# Design review: a minibinder for an antibiotic biosynthesis monooxygenase

The target was an antibiotic biosynthesis monooxygenase from the Terrabacteria group, or possibly one domain of it.

Target sequence: MALGRPARATHDGSRRTDTIADKGRNTVYHIAVSFDVPADRRDEFIAAALEDGRNSAADEPGTLRFELIADADNPNRFYLNEAYADEAAFDVHAKGPHFARFFEIIESFAEGPTWLVKGTRIEDPRA

Starting binder: NPPTPAEQEENTELIMELFAAVAAGDEARIEELVRRYEVTRRMYRRLQENPGMLQYILDIYGKN

Modelled complex:
Amino acid sequence: MALGRPARATHDGSRRTDTIADKGRNTVYHIAVSFDVPADRRDEFIAAALEDGRNSAADEPGTLRFELIADADNPNRFYLNEAYADEAAFDVHAKGPHFARFFEIIESFAEGPTWLVKGTRIEDPRA
Amino acid sequence: NPPTPAEQEENTELIMELFAAVAAGDEARIEELVRRYEVTRRMYRRLQENPGMLQYILDIYGKN
């Protein structure tokens, strides 16, 4: 169940300043990592990752998407799929309390993270 | 007995300090943190045992 979260508003009224011509402000930074967890600690990992995503979305304006994905074949493999307004926004998340809290919880049992993706989303100018 | 919200917040702050100290190579600060606090001692040992986790922390914290 998705929690009702109020939309973040900009008071300058300009929500469309992100045209293609404004290159530095539309370079969404994308992160994906994998973890392997013991079967008997899967619920703990899931709860910790979802908490990180919820709190980061609520507290960090530049955290745009934070998704937990279970691997289709390996029930002990999970992915975090994340998007940030830019690389600096990822730095804010990574140096923040929700990131630290997540690792505090999972350090005793999870293997990883393993980098899968880090990069800048390529926008389709013809869309 | 699970930690209170205040104790959780303190542990979180200590982990943030540990990650920063590890990324900076600040051995004296690392030693102080792991000597005084169980949460940082456990995390530091885990970073030493998990090269992937250590490298991930170094990659993102060391960009300053």
């Amino acid at each position: 169940m998705a929690l009702g979260r109020p939309a973040r508003a900009t008071h300058d009224g300009s929500r469309r300043t992100d045209t293609i011509a404004d290159k530095g402000r539309n370079t969404v930074y994308h992160i994906a990592v994998s973890f392997d967890v013991p079967a008997d600690r899967r619920d703990e990992f899931i709860a910790a990752a979802l908490e990180d995503g919820r709190n980061s979305a609520a507290d960090e304006p530049g955290t745009l998407r934070f998704e937990l994905i279970a691997d289709a074949d390996n029930p002990n493999r999970f992915y975090l799929n994340e998007a940030y307004a830019d690389e600096a926004a990822f730095d804010v998340h990574a140096k923040g309390p929700h990131f630290a809290r997540f690792f505090e919880i999972i350090e005793s049992f999870a293997e990883g993270p393993t980098w899968l993706v880090k990069g800048t989303r390529i926008e389709d100018p013809r869309a | 007995n699970p930690p209170t919200p205040a104790e959780q917040e303190e542990n979180t702050e200590l982990i943030m300090e540990l990650f920063a100290a590890v990324a900076a190579g600040d051995e004296a600060r690392i030693e102080e943190l792991v000597r005084r606090y169980e949460v940082t001692r456990r995390m530091y040992r885990r970073l030493q045992e998990n090269p992937g986790m250590l490298q991930y922390i170094l990659d993102i914290y060391g960009k300053n």

All structures and binding effects described here were inferred by computation, not observed.

## Binder helix 4 and the target's W115

The first variant was R42M+D59N+K63I. Binder R42, in helix 3, had formed a salt bridge with target E107; D59, in helix 4, had hydrogen-bonded to target W115; and loop residue K63 had no lasting contact. If tested, this variant should fall far behind the running best, then the starting design. It could not be placed reliably on the target. Losing the charges of two polar contacts may have hurt, but no change was singled out.

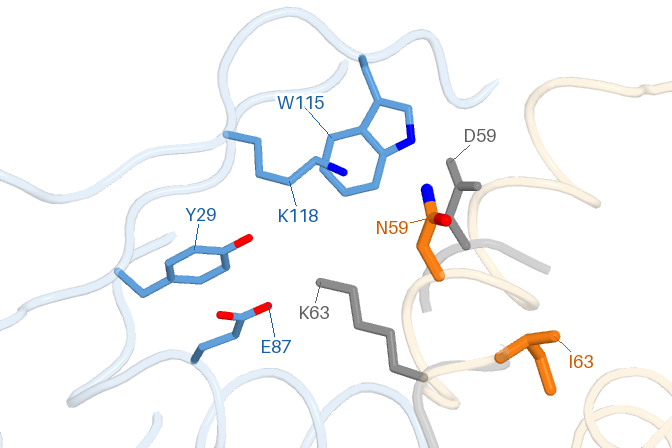
D59N and K63I near target E87, W115 and K118, with old side chains gray, new ones orange and target residues blue. Only one of the repeated predictions is pictured each time, with dashes for its possible hydrogen bonds; the text goes by what most predictions agree on, which may be fewer bonds.

Y56E replaced a helix 4 tyrosine that had lain against target V33, F99, F103, P113 and W115. The result was predicted to bind far more loosely than the running best. Glutamate kept only W115 from that set and formed a salt bridge with target K118, while binder F19 and I60 lost contact with target F103 and F99, respectively. A charge pair apparently could not replace a ring filling a hydrophobic patch.

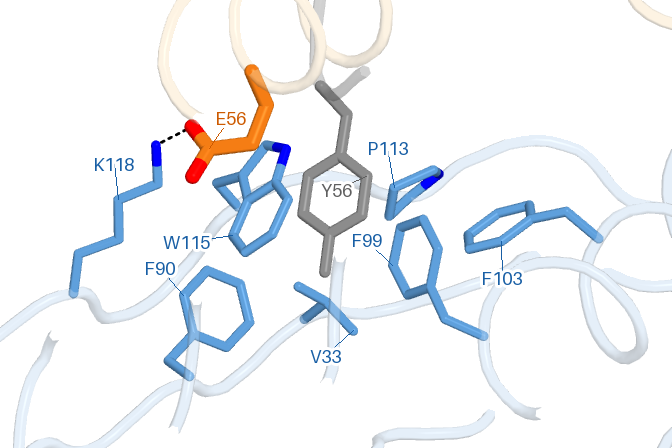
Y56E among target V33, F99, F103, P113, W115 and K118.

Y56E+D59Q+Y61L altered that tyrosine, the W115 partner D59, and Y61, which had touched target K95 and hydrogen-bonded to the backbone of A94. Predicted affinity dropped sharply. E56 met target F90 and W115, Q59 only grazed K118, and L61 kept K95 without the hydrogen bond. Y56E alone had been costly, so the effects of the other changes remained unclear.

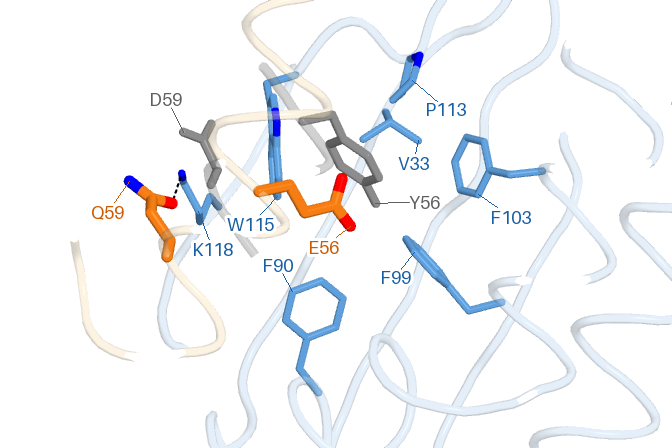
Y56E and D59Q near target F99, F103, W115 and K118.

## The target's E104, E107 and nearby aromatics

In N11R+R46P+N64A, binder N11 had hydrogen-bonded to target E104, and terminal N64 had brushed D91 and K95. Binder R46 had rested on target E107, hydrogen-bonded to the E107 and A110 backbones, and formed a salt bridge with E111. In a test, this variant would be expected to trail the running best by a wide margin. R11 scarcely reached E104, A64 had no regular partner, and P46 merely lay against E107. Proline cannot supply arginine's polar contacts and may have strained helix 3, though it was not tried alone.

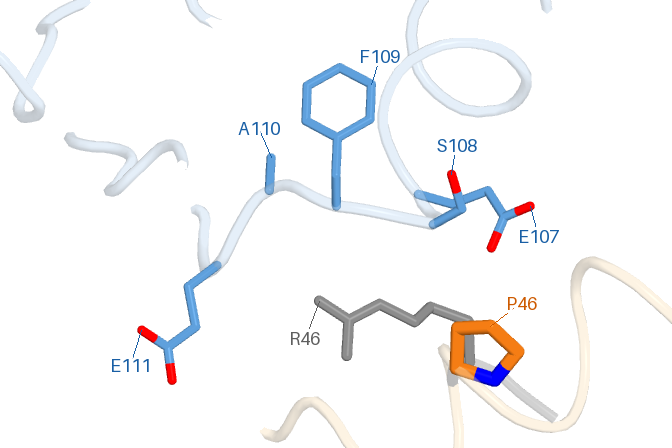
R46P beside target E107, A110 and E111.

F19T+R42K+K63I changed the helix 1 ring that had touched target F99 and F103, along with the E107 partner R42 and the unengaged K63. The model made this a much looser binder than the running best and found no trustworthy bound arrangement. Loss of aromatic packing was a plausible but unisolated cause.

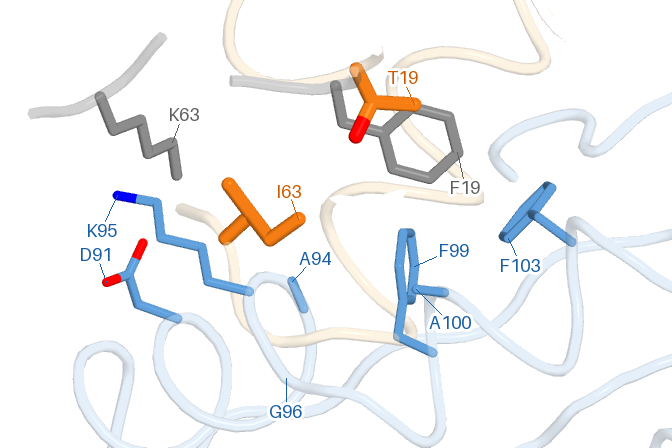
F19T and K63I, laid onto the earlier design's pose, near target D91, K95, F99 and F103.

## The target surface from F90 to P97

M16E+I60T+K63I involved helix 1's M16, which had lain on target G96 and P97; helix 4's I60, which had touched target F90, A94, F99 and W115; and K63 again. Predicted affinity stayed about the same. E16 kept both contacts, T60 kept F90 and W115, and I63 reached F90 and D91. These sites seemed tolerant, although gains and losses could have cancelled.

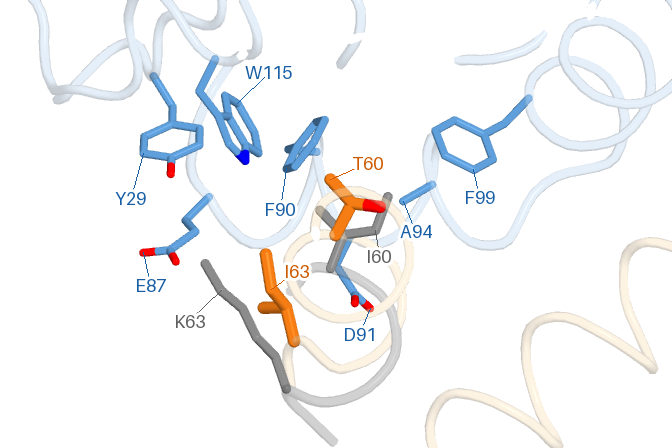
I60T and K63I near target F90, D91, A94, F99 and W115.

M16F put a ring in place of the methionine on target G96 and P97. If tested, it should come out well behind the running best. Phenylalanine left both residues for target K95. A rigid ring probably fitted poorly where flexible methionine and glutamate could lie.

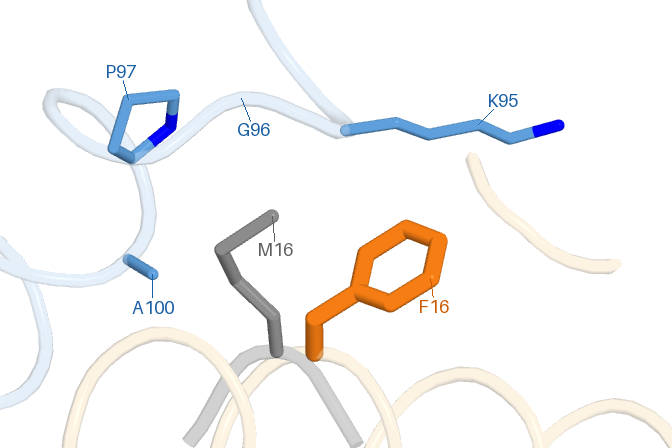
M16F beside target K95, G96, P97 and A100.

K63I was next tried alone, replacing a lysine with no lasting target contact. It was computed to bind about as tightly as the running best. Isoleucine found no steady partner either, suggesting that the earlier large losses involving K63I needed the accompanying changes.

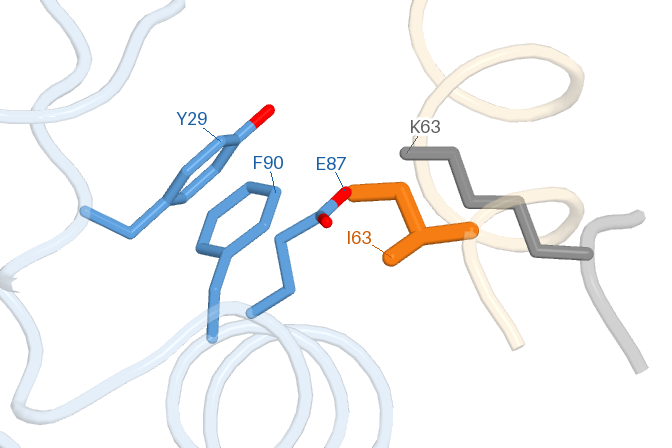
K63I near target Y29, E87 and F90.

## Binder helix 1 and the outer face of helix 3

T12E changed a helix 1 threonine that had touched target P97. It improved predicted affinity and became the running best. Glutamate kept P97 and also lay against target R101, while binder Y61 added packing on target A94. Greater reach and a negative charge near the arginine may have helped, although no salt bridge was modelled.

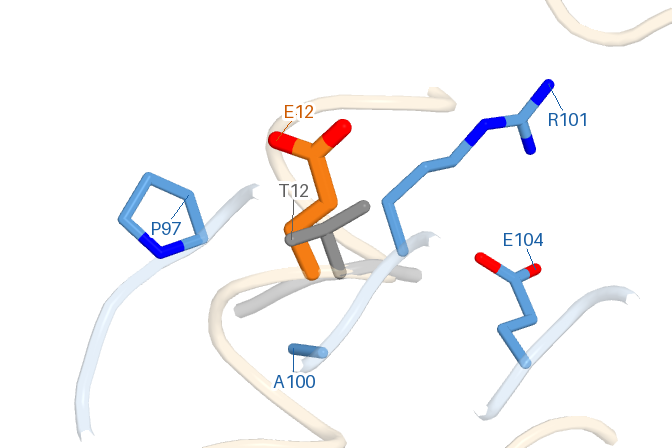
T12E near target P97, A100, R101 and E104.

Q48K replaced a helix 3 glutamine that had not engaged the target. A test should find it about level with the running best. Lysine also made no lasting contact, as expected away from the interface.

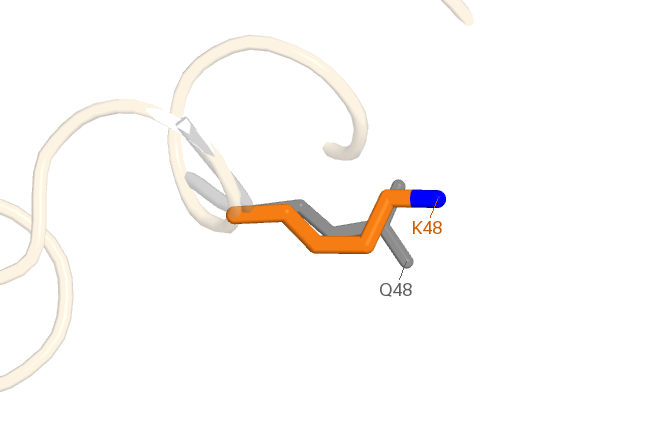
Q48K, with no target residue close enough to draw.

E12L exchanged the newly adopted glutamate on target P97 and R101 for leucine. This gave a looser predicted binder than the running best. Leucine kept both contacts and added target A100, but binder Q8 lost its packing on R101 and N11 lost its hydrogen bond to E104. Reach alone seemed insufficient: this polar edge apparently preferred the acid.

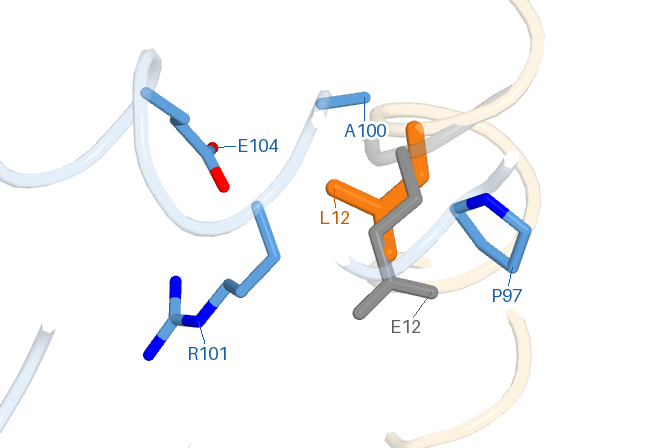
E12L near target P97, A100, R101 and E104.

N11K replaced the asparagine hydrogen-bonded to target E104. Computed affinity was essentially unchanged. Lysine formed a salt bridge with E104, and binder Q8 gained a hydrogen bond to it. Competition from water may have left these contacts worth little more than the original.

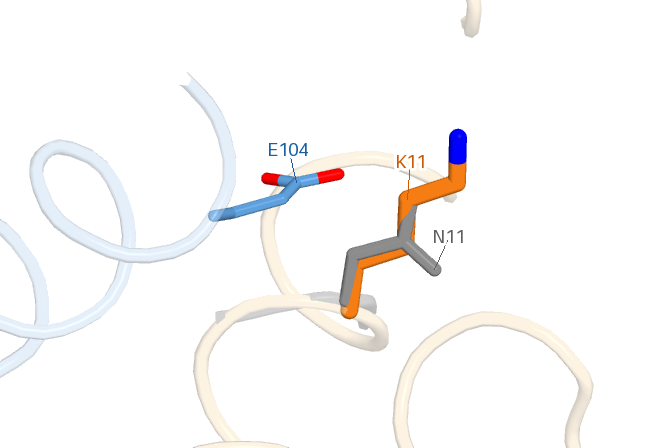
N11K beside target E104.

M16I+F19L+R42K changed the binder's contacts with target G96 and P97, F99 and F103, and E107, respectively. If tested, it should land behind the running best. I16 touched target K95, G96 and A100 but left P97, while L19 and K42 only skimmed F99 and E107. Similar chemistry with different shape or reach seemed inadequate, though the loss could not be apportioned.

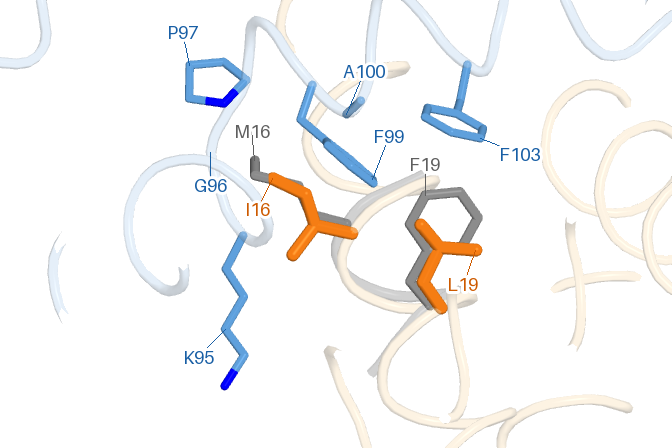
M16I and F19L near target K95, G96, P97, F99 and F103.

## The target's F90 patch and the interface margins

E38P+I60V+N64Q combined two binder positions without steady target contacts, 38 in helix 3 and terminal 64, with the isoleucine on target F90, A94, F99 and W115. The variant was predicted to bind more tightly and became the running best. Valine kept all but F99, while P38 and Q64 remained unengaged. The contacts did not explain the gain, and no change could be credited alone.

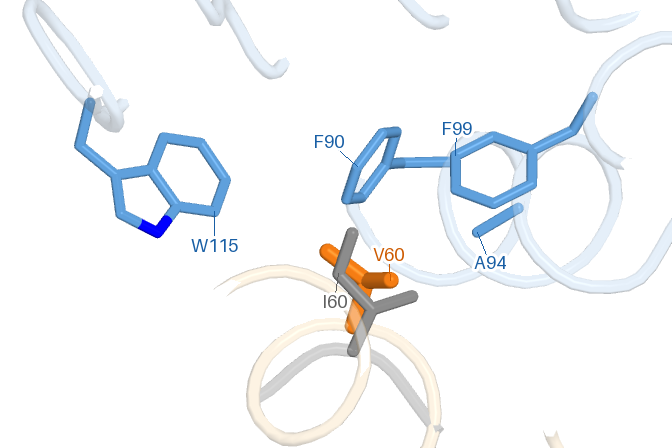
I60V among target F90, A94, F99 and W115.

Q8K replaced a helix 1 glutamine that had packed against target R101 and hydrogen-bonded to it. Predicted affinity stayed much as it was. Lysine kept the packing but traded the hydrogen bond for a close like charge. Solvent may have screened the repulsion.

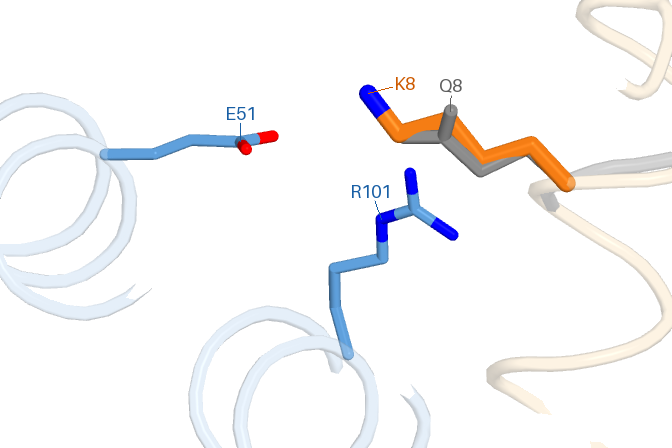
Q8K near target E51 and R101.

N1G+P38E+V60I changed the unengaged first residue and reversed two adopted changes: the noncontacting P38 and V60, which had touched target F90, A94 and W115. In a test, it would be expected to trail the running best. G1 and E38 made no steady contact, and I60 regained F99. Binder R42 recovered its salt bridge with target E107, while M53 shifted from target E107 to P113. The restored contacts did not account for the loss, which suggested that P38, V60 or both had helped, though N1G was not tested separately.

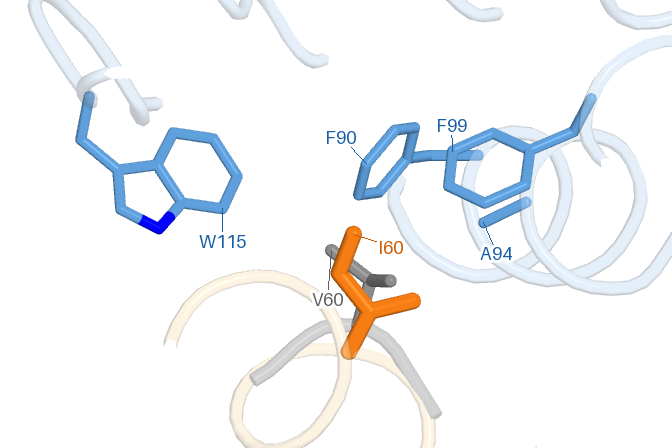
V60I among target F90, A94, F99 and W115.

## What the target wants from a binder

The best design carried T12E+E38P+I60V+N64Q. It was predicted to bind far better than the start, with a confidently modelled interface.

Final binder: NPPTPAEQEENEELIMELFAAVAAGDEARIEELVRRYPVTRRMYRRLQENPGMLQYILDVYGKQ

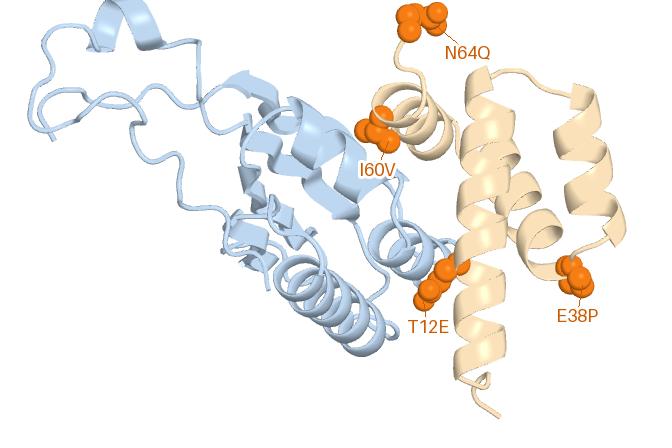
The final complex, with the target pale blue, the binder pale orange and side chains that differ from the start as orange spheres.

The predictions favored aromatic coverage of the target's hydrophobic patch, with binder Y56 across V33, F99, F103, P113 and W115, and, on less direct evidence, F19 against F99 and F103. They also favored a flexible side chain at binder position 16 over target G96 and P97, and glutamate at 12 beside target R101. Valine at 60, facing target F90, A94 and W115, was favored in combination with P38 and Q64.

Binder R46, D59 and Y61 held polar contacts with target E107, A110 and E111, with W115, and with A94, respectively. They appeared worth keeping, although each was changed only alongside others. Binder positions 8, 11, 48 and 63 tolerated the single changes tried.

The clearest choices to avoid in the binder were glutamate at 56, phenylalanine at 16 and, less severely, leucine at 12. An added salt bridge or hydrophobic contact did not by itself promise tighter predicted binding.